# Shaping a Helical Minibinder for an LRAT Domain

The target was an LRAT domain-containing protein from Alphaproteobacteria. Its binding site combined exposed hydrophobic side chains with a helix bearing two glutamates.

Target sequence: MNKSRRFMVMLRKNFRKRRYKTLRSPDVKPVVGCILKCDLGLLLEHTGVYIGDGKIVSLNRHSQIRVESPKTFFPPGTNPDSNRIYTACFEKTDVVLAAPIVAKRAKKHINEKTPYNVLFNNCHRFTCGCVTGNFENDVVSFAMLEEILHKNIAALKPKKSLWQKLKNFVLRRKEKPLPDRYNWRPVKFD

The first baseline, a 66-residue minibinder: MRRRIEDIFSRMTDREAKRIIRLAVRIYKLYQKASKKYGENSPITMALGMALIVLLDIIWRHKKAR

Predicted complex (target, then binder):
């Protein structure tokens, strides 16, 4: 049996299972400061940051950090009719990985021009910059960005208000910890 | 939920990984030539860069599995 052929079969199975899993998951609403992705095909993804009101900020192939709609977030040549936008949720929950600072960083860079380069300055590098605060990062690929989300998962947890903390104390409620794993969920925009 | 195919990448032998690394190096050299000749954002240069990204993701997932 040819190892290269077995490898290609494994890639095809991973792609089908990932797509199948994503399509069956219940939709979630995006949260300000969450990460959004769409599928470009050929194991490639496009990512950006949600800033509210149906607005997504991403670095595009024309060297612009722009505000996009859910329709314009898909680069030219993708099939938007069968494509969905996804966000990261804590595993087995409807809680979205998000932080207000991620959206604030994205907003700060709207309409900036930065030389796009598919390897050295792409959408994932910008998204990582919004998550970490370091825009001079070496993220090249979606897999590297996923690791950044994992390493920063604690910073992407919702924060409880003072009133929520007081309510839990008074009612003797024990907080359940969110898991340290996440998965991608389809997004429903209003 | 299981990332079954990513588990399969983790079982890739070191020999298989070295072959993919060598292919990535060759693709990168072609990318550099295309970038110099046609520019960083020409269609052929970007196609080579995208191919390289796929190979780098495969290598990255193998590395993280170890």
């Amino acid at each position: 049996m040819n190892k290269s052929r077995r490898f290609m079969v494994m890639l095809r199975k991973n792609f089908r299972k990932r797509r199948y899993k994503t399509l069956r998951s219940p939709d979630v609403k995006p949260v300000v400061g969450c990460i959004l992705k769409c599928d470009l095909g050929l194991l490639l993804e496009h990512t950006g940051v949600y800033i509210g009101d149906g607005k997504i900020v991403s670095l595009n192939r024309h060297s612009q950090i722009r505000v996009e709609s859910p329709k314009t977030f898909f680069p030219p040549g993708t099939n938007p009719d069968s494509n969905r936008i996804y966000t990261a949720c804590f595993e087995k929950t409807d809680v979205v990985l998000a932080a207000p600072i991620v959206a604030k960083r994205a907003k700060k860079h709207i309409n900036e021009k930065t030389p796009y380069n598919v390897l050295f300055n792409n959408c994932h590098r910008f998204t990582c910059g919004c998550v970490t605060g370091n825009f001079e990062n070496d993220v090249v690929s979606f897999a590297m960005l996923e690791e950044i989300l994992h390493k920063n998962i604690a910073a992407l947890k919702p924060k409880k208000s003072l009133w929520q903390k007081l309510k839990n104390f008074v009612l003797r409620r024990k907080e359940k910890p969110l898991p340290d794993r996440y998965n991608w969920r389809p997004v429903k925009f209003d | 939920m299981r990332r079954r195919i990513e588990d399969i990448f983790s079982r890739m032998t070191d020999r298989e990984a070295k072959r993919i690394i060598r292919l990535a190096v060759r693709i990168y050299k072609l990318y550099q030539k295309a970038s110099k000749k046609y520019g960083e954002n020409s269609p052929i240069t970007m196609a080579l860069g995208m191919a390289l990204i796929v190979l780098l993701d495969i290598i990255w997932r193998h590395k993280k599995a170890r």

The binder's third helix lay across target Leu44, Leu119 and Ala143, near Glu146 and Glu147, while its second helix also touched Leu119. Each variant carried edits to the binder and was compared with the baseline, the best design so far. All structures and binding effects here were computed, and however plausible, none was measured.

## Variant 1

Arg3→Asp/Glu40→Pro/Met50→Ile lowered predicted affinity. Proline could not keep Glu40's hydrogen bond to target Asn117, a possible cause, and the pose shifted. Ile50 rested on target Leu44 as methionine had, while position 3 had no stable contact either way.

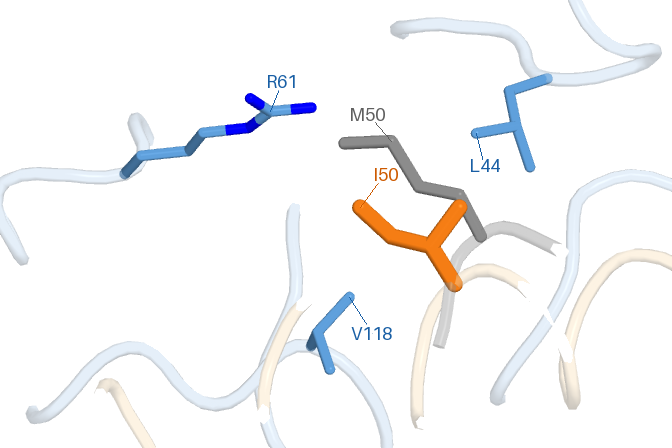
Met50→Ile near target Leu44, Arg61 and Val118, with the old side chain gray, the new one orange and target residues blue. The close-ups each come from a single predicted structure, whose polar contacts are dashed; the description keeps to bonds found in a majority of the models.

## Variant 2

With Asn41→Asp/Met46→Ala/Arg61→Tyr, predicted affinity fell sharply. No reliable pose emerged. The original residues had supplied, respectively, a hydrogen bond to the backbone of target Tyr116, packing against the target's own Arg61, and a salt bridge to target Glu146. Losing any of these could have mattered.

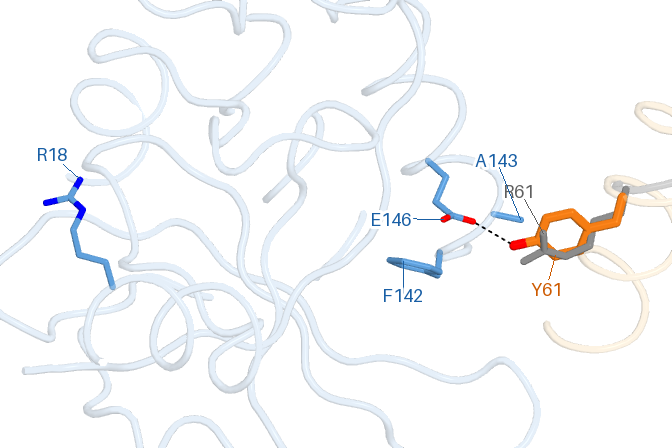
Binder Arg61→Tyr beside target Arg18, Phe142, Ala143 and Glu146.

## Variant 3

Arg19→Pro raised predicted affinity and became the baseline. Arginine had made no lasting contact, whereas proline touched target Lys3. The pose also moved, bringing binder Met1 and Ile5 onto target Phe120, and binder Arg4 onto target Asp138. Proline restricts the backbone, so it may have acted by repositioning the first helix.

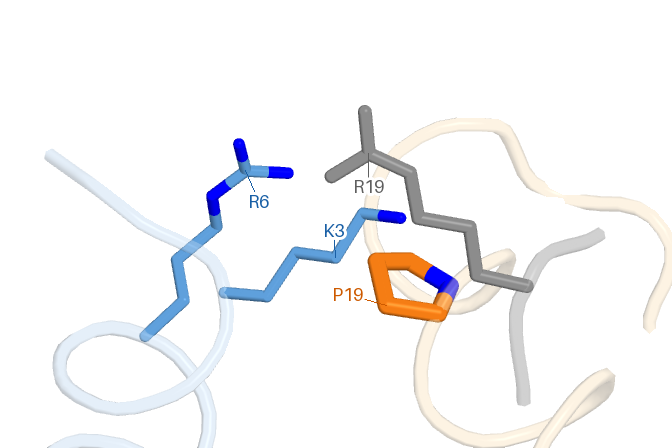
Arg19→Pro near target Lys3 and Arg6.

## Variant 4

Leu56→Trp/Arg61→Ala/His62→Met brought a large fall in predicted affinity. Trp56 reached target Met144, but Ala61 gave up the Glu146 salt bridge and Ala143 packing, and Met62 lost histidine's contact with target Met10. The binder shifted, and these losses apparently outweighed the new packing.

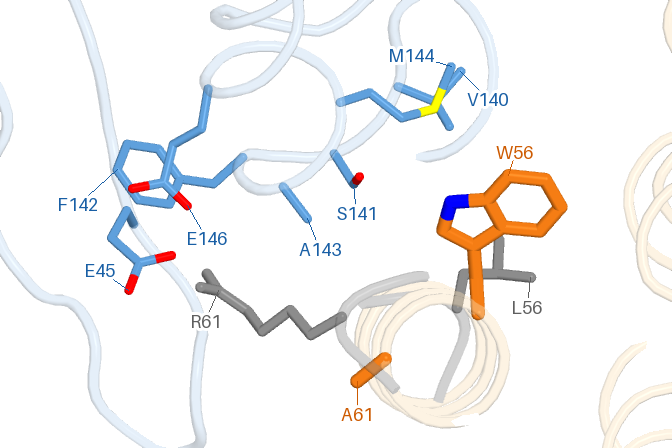
Arg61→Ala and Leu56→Trp around target Val140, Ala143, Met144 and Glu146.

## Variant 5

Predicted affinity rose with Leu52→Val/Ile53→Val/Trp60→Thr, which was carried forward. All three side chains shrank. Val52 kept target Leu119, Val53 kept Leu44 and Ser141 while releasing Val118 and Leu119, and Thr60 kept Ala143 and Glu147. Binder Leu56 now settled on target Val140 and Met144, and binder Tyr28 on target Phe120. Less bulk may have let these neighbors seat better.

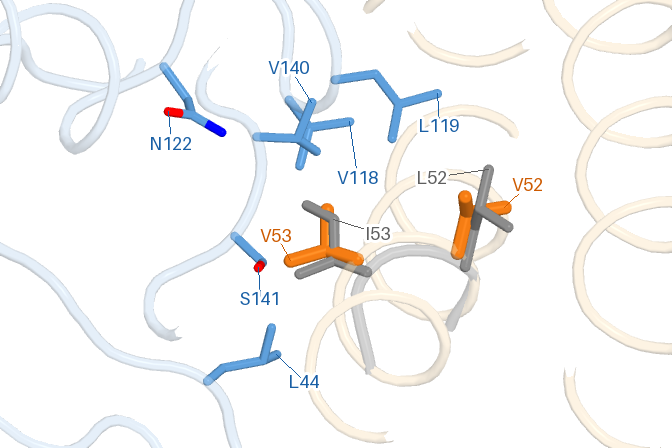
Ile53→Val and Leu52→Val near target Leu44, Val118, Leu119 and Ser141.

## Variant 6

Ala17→Val/Val53→Ile/Leu56→Asn sent predicted affinity far down, leaving no trustworthy pose. Ala17 had made no regular target contact, and Val53 had touched target Leu44 and Ser141. Leu56 had covered target Val140 and Met144, a greasy patch that polar asparagine would probably suit poorly.

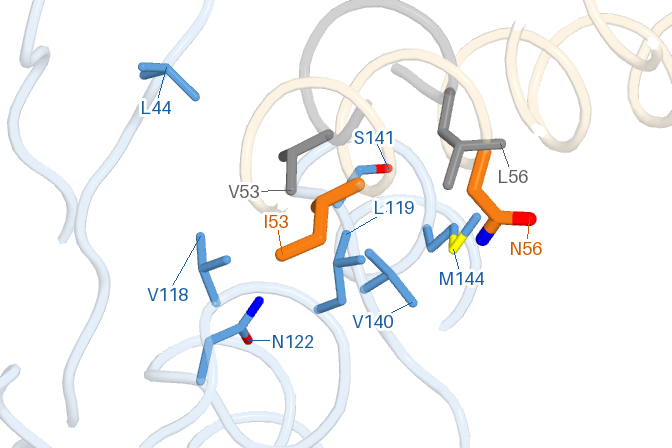
Val53→Ile and Leu56→Asn near target Leu44, Val140 and Met144, with the variant laid onto the earlier pose.

## Variant 7

Val53→Ile, on its own, lowered predicted affinity. Isoleucine regained target Val118 and Leu119, and binder Asp57 recovered a hydrogen bond to target Ser141, so the added contacts did not explain the fall. This reversal did show that valine was preferred in this baseline, perhaps because space was tight.

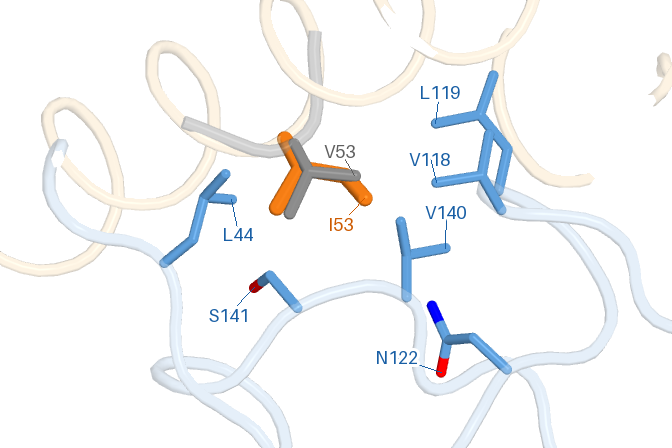
Val53→Ile among target Leu44, Val118, Leu119 and Ser141.

## Variant 8

For Arg3→Ala/Thr60→Lys/Arg61→Lys, predicted affinity dropped steeply. Position 3 remained uninvolved, and Lys60 added target Met144 to threonine's contacts. Lys61, however, lost the Glu146 salt bridge and arginine's packing while staying near positively charged target Arg18. The pose moved, and positive charge alone seemed a poor substitute for arginine's reach and broad guanidinium group.

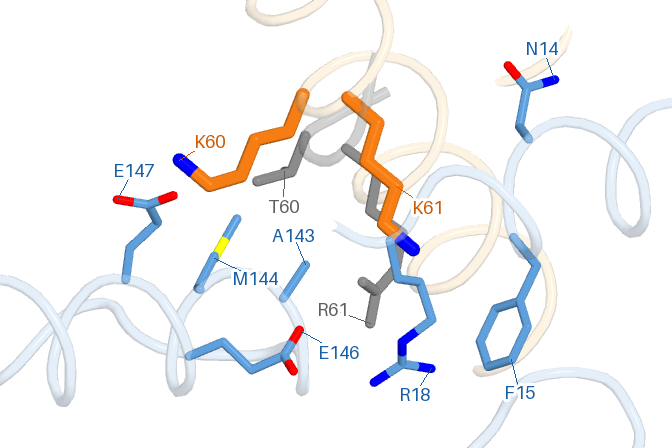
Thr60→Lys and Arg61→Lys near target Arg18, Ala143, Met144, Glu146 and Glu147.

## Variant 9

Ile58→Met left predicted affinity essentially unchanged and was not kept. Both side chains lay against target Leu11 and Leu43, suggesting tolerance for different hydrophobic shapes. Binder Pro19 also lost target Lys3, so that contact appeared dispensable.

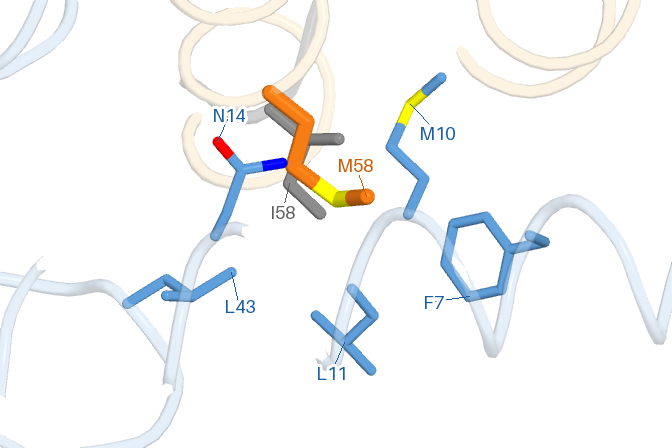
Ile58→Met near target Phe7, Leu11 and Leu43.

## Variant 10

A large fall in predicted affinity followed Ile8→Leu/Pro19→Leu/Met50→Gln. Position 8 switched from target Met144 to Met10, Leu19 made no persistent contact, and Gln50 set a polar amide against target Leu44. In the altered pose, the first helix lost its links to target Phe120 and Asp138, consistent with proline having helped position it.

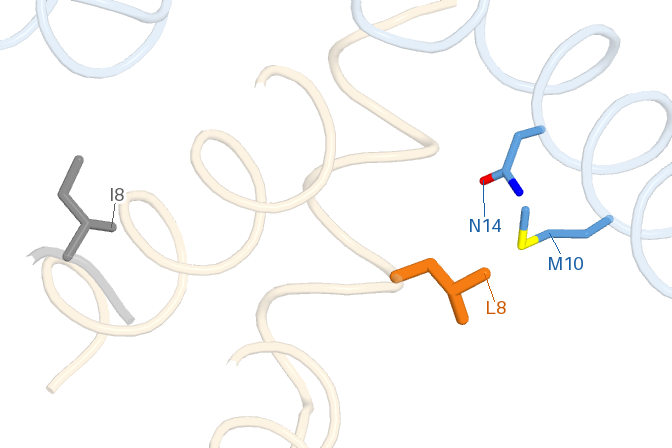
Ile8→Leu near target Met10 and Asn14, with the old binder laid onto the new pose.

## Variant 11

Arg3→Val/Tyr31→Ile/Gly49→Val cut predicted affinity severely. The complex could not be modelled with confidence. Arg3 had lacked a stable partner, but Tyr31 had both hydrogen-bonded to target Asn117 and covered Leu119, a double role isoleucine cannot fill. Gly49 had grazed target Val118 and Leu119, where valine may have been too bulky.

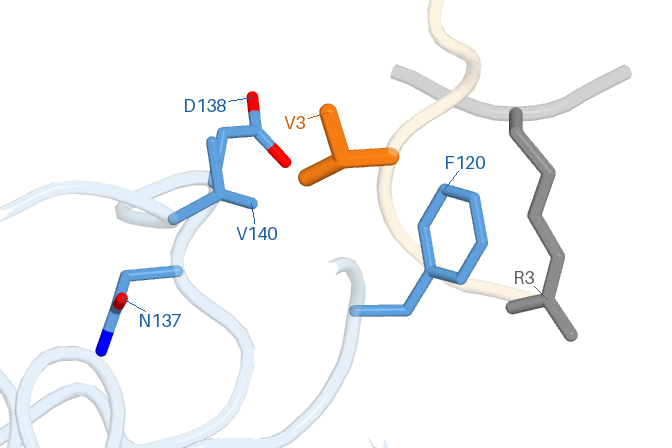
Arg3→Val near target Phe120, Asn137, Asp138 and Val140.

## Variant 12

With Ile20→Phe/Met50→Phe/Asp57→Asn, predicted affinity fell a long way. Phe50 added target Arg61 and Val118 to its contacts, but Phe20 lost target Phe7 and Met10. Asp57 had formed a salt bridge with target Arg18 and a hydrogen bond to the Ala143 backbone. Neutral Asn57 instead bonded to the Leu43 backbone in a displaced pose, suggesting that aspartate had helped anchor the helix.

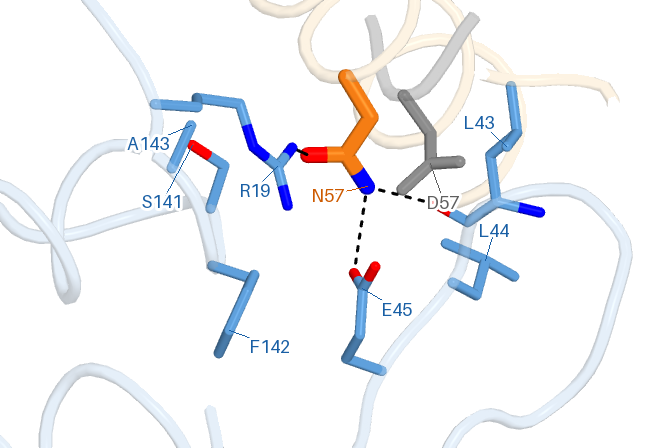
Asp57→Asn near target Leu43, Glu45, Ser141 and Ala143, with the old binder laid onto the new pose.

## Variant 13

Arg4→Leu/Val53→Met/Asp57→Val also produced a steep fall in predicted affinity. Leu4 traded a salt bridge with target Asp138 for packing on Met144, and Met53 extended to target Leu119. Val57 touched target Leu43 but could make none of aspartate's polar interactions. The pose changed, and hydrophobic contact apparently failed to repay the lost charge pairs.

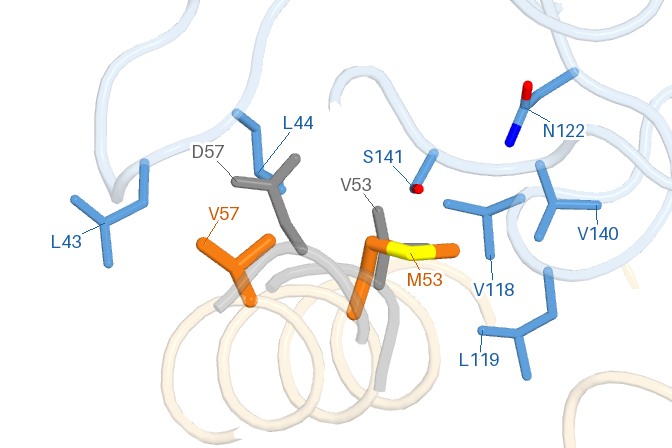
Val53→Met and Asp57→Val around target Leu43, Leu44, Leu119 and Ser141.

## Variant 14

Predicted affinity fell with Asn41→Asp/Leu56→Val/Arg61→Gln. Position 41 only brushed target Tyr116, before and after. The shorter Val56 lost target Val140 and scarcely reached Met144, while Gln61 reduced the Glu146 salt bridge to a neutral hydrogen bond. Either change could have been responsible.

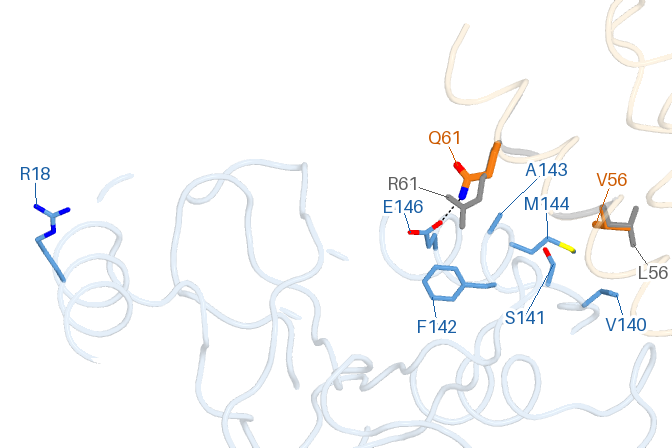
Arg61→Gln and Leu56→Val near target Val140, Ala143, Met144 and Glu146.

## Variant 15

Val54→Ile made little difference to predicted affinity, and the baseline stayed. Isoleucine retained target Leu43 and Leu44 and added Leu42. The leucine patch seemed to accommodate the extra carbon without rewarding it.

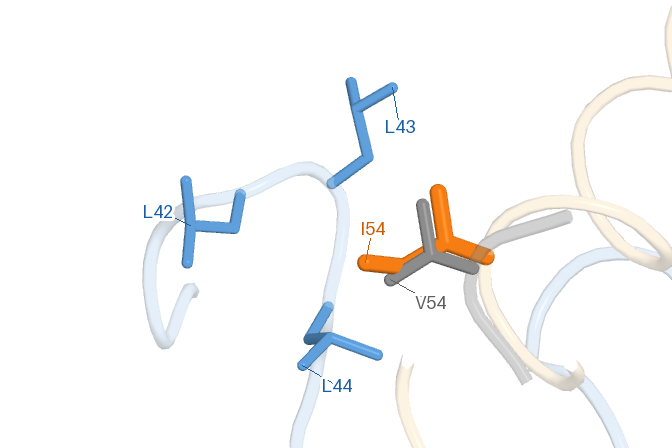
Val54→Ile against target Leu42, Leu43 and Leu44.

## Variant 16

Under Glu40→Ser/Val52→Tyr/Val54→Ala, predicted affinity sank markedly. Ser40 lost the hydrogen bond to target Asn117, and Ala54 barely reached the target leucines that valine had covered. Tyr52 still met target Leu119, but its bulk found no new partner. Shortening two contacting side chains plausibly contributed to the fall.

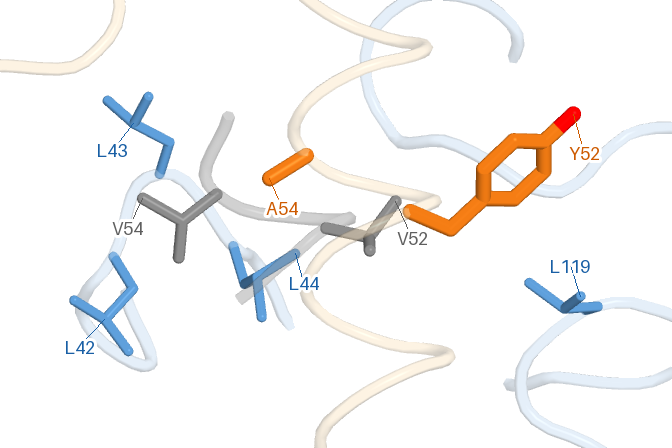
Val54→Ala and Val52→Tyr near target Leu42, Leu43, Leu44 and Leu119.

## Variant 17

Arg4→Lys/Met50→Ile/Lys64→Met raised predicted affinity and became the baseline. Lys4 hydrogen-bonded to the backbone of target Phe120 and packed against Phe120 and Asp138, despite lying near positive Arg125. Binder Arg11 took over the Asp138 salt bridge. Ile50 kept target Leu44, and Met64 added target Ala143 to its contact with Glu147. No edit could be credited alone, especially as Ile50 had also appeared in the first variant.

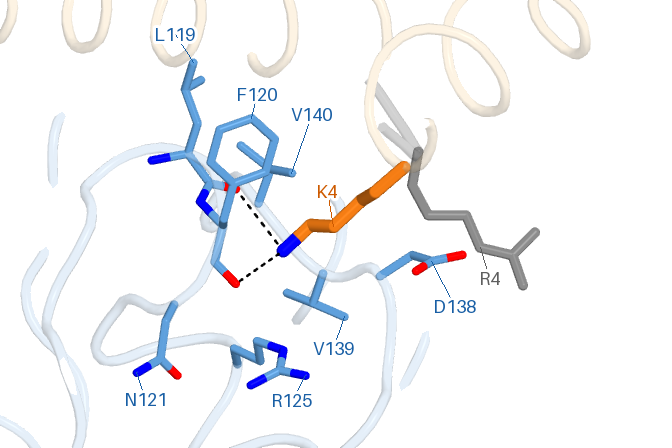
Arg4→Lys near target Phe120, Arg125 and Asp138.

## What the target wants

The last variant was the best overall, with a confidently modelled interface and predicted affinity far above the start. It combined the edits of variants 3, 5 and 17.

Final sequence: MRRKIEDIFSRMTDREAKPIIRLAVRIYKLYQKASKKYGENSPITMALGIAVVVLLDIITRHKMAR

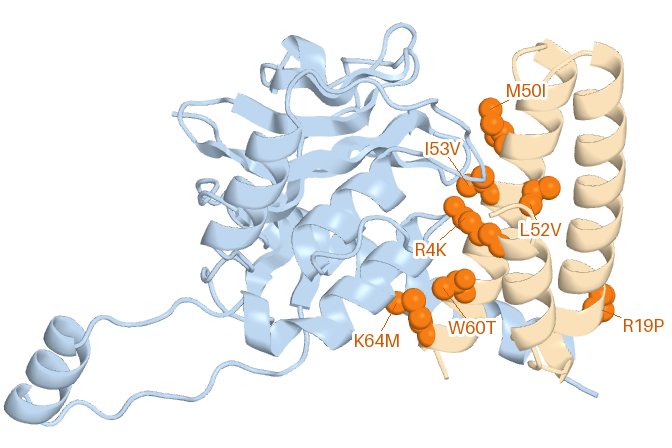
The final complex, with the target pale blue, the binder pale orange and side chains that differ from the start as orange spheres.

The predictions favored modest hydrophobic side chains along the binder's third helix: Ile50, Val54 and Ile58 on target Leu43 and Leu44, Val52 on Leu119, Val53 on Val118 and Ser141, and Leu56 on Val140 and Met144. Binder Thr60 and Met64 covered target Ala143 and Glu147, while binder Ile5, Tyr28 and Tyr31 enclosed target Leu119 and Phe120.

Around this core, they favored specific polar partners: binder Tyr31 and Glu40 for target Asn117, Lys4 for the Phe120 backbone, Arg11 for Asp138, Asp57 for the Ala143 backbone, Arg61 for Glu146 and Lys63 for Glu147. Binder Pro19 helped, probably indirectly.

The predictions argued against enlarging binder Val53, and gave no reward for Ile54 or Met58. Every variant that replaced binder Tyr31, Glu40, Leu56, Asp57 or Arg61 fell in predicted affinity, so these looked worth preserving, although none was edited alone.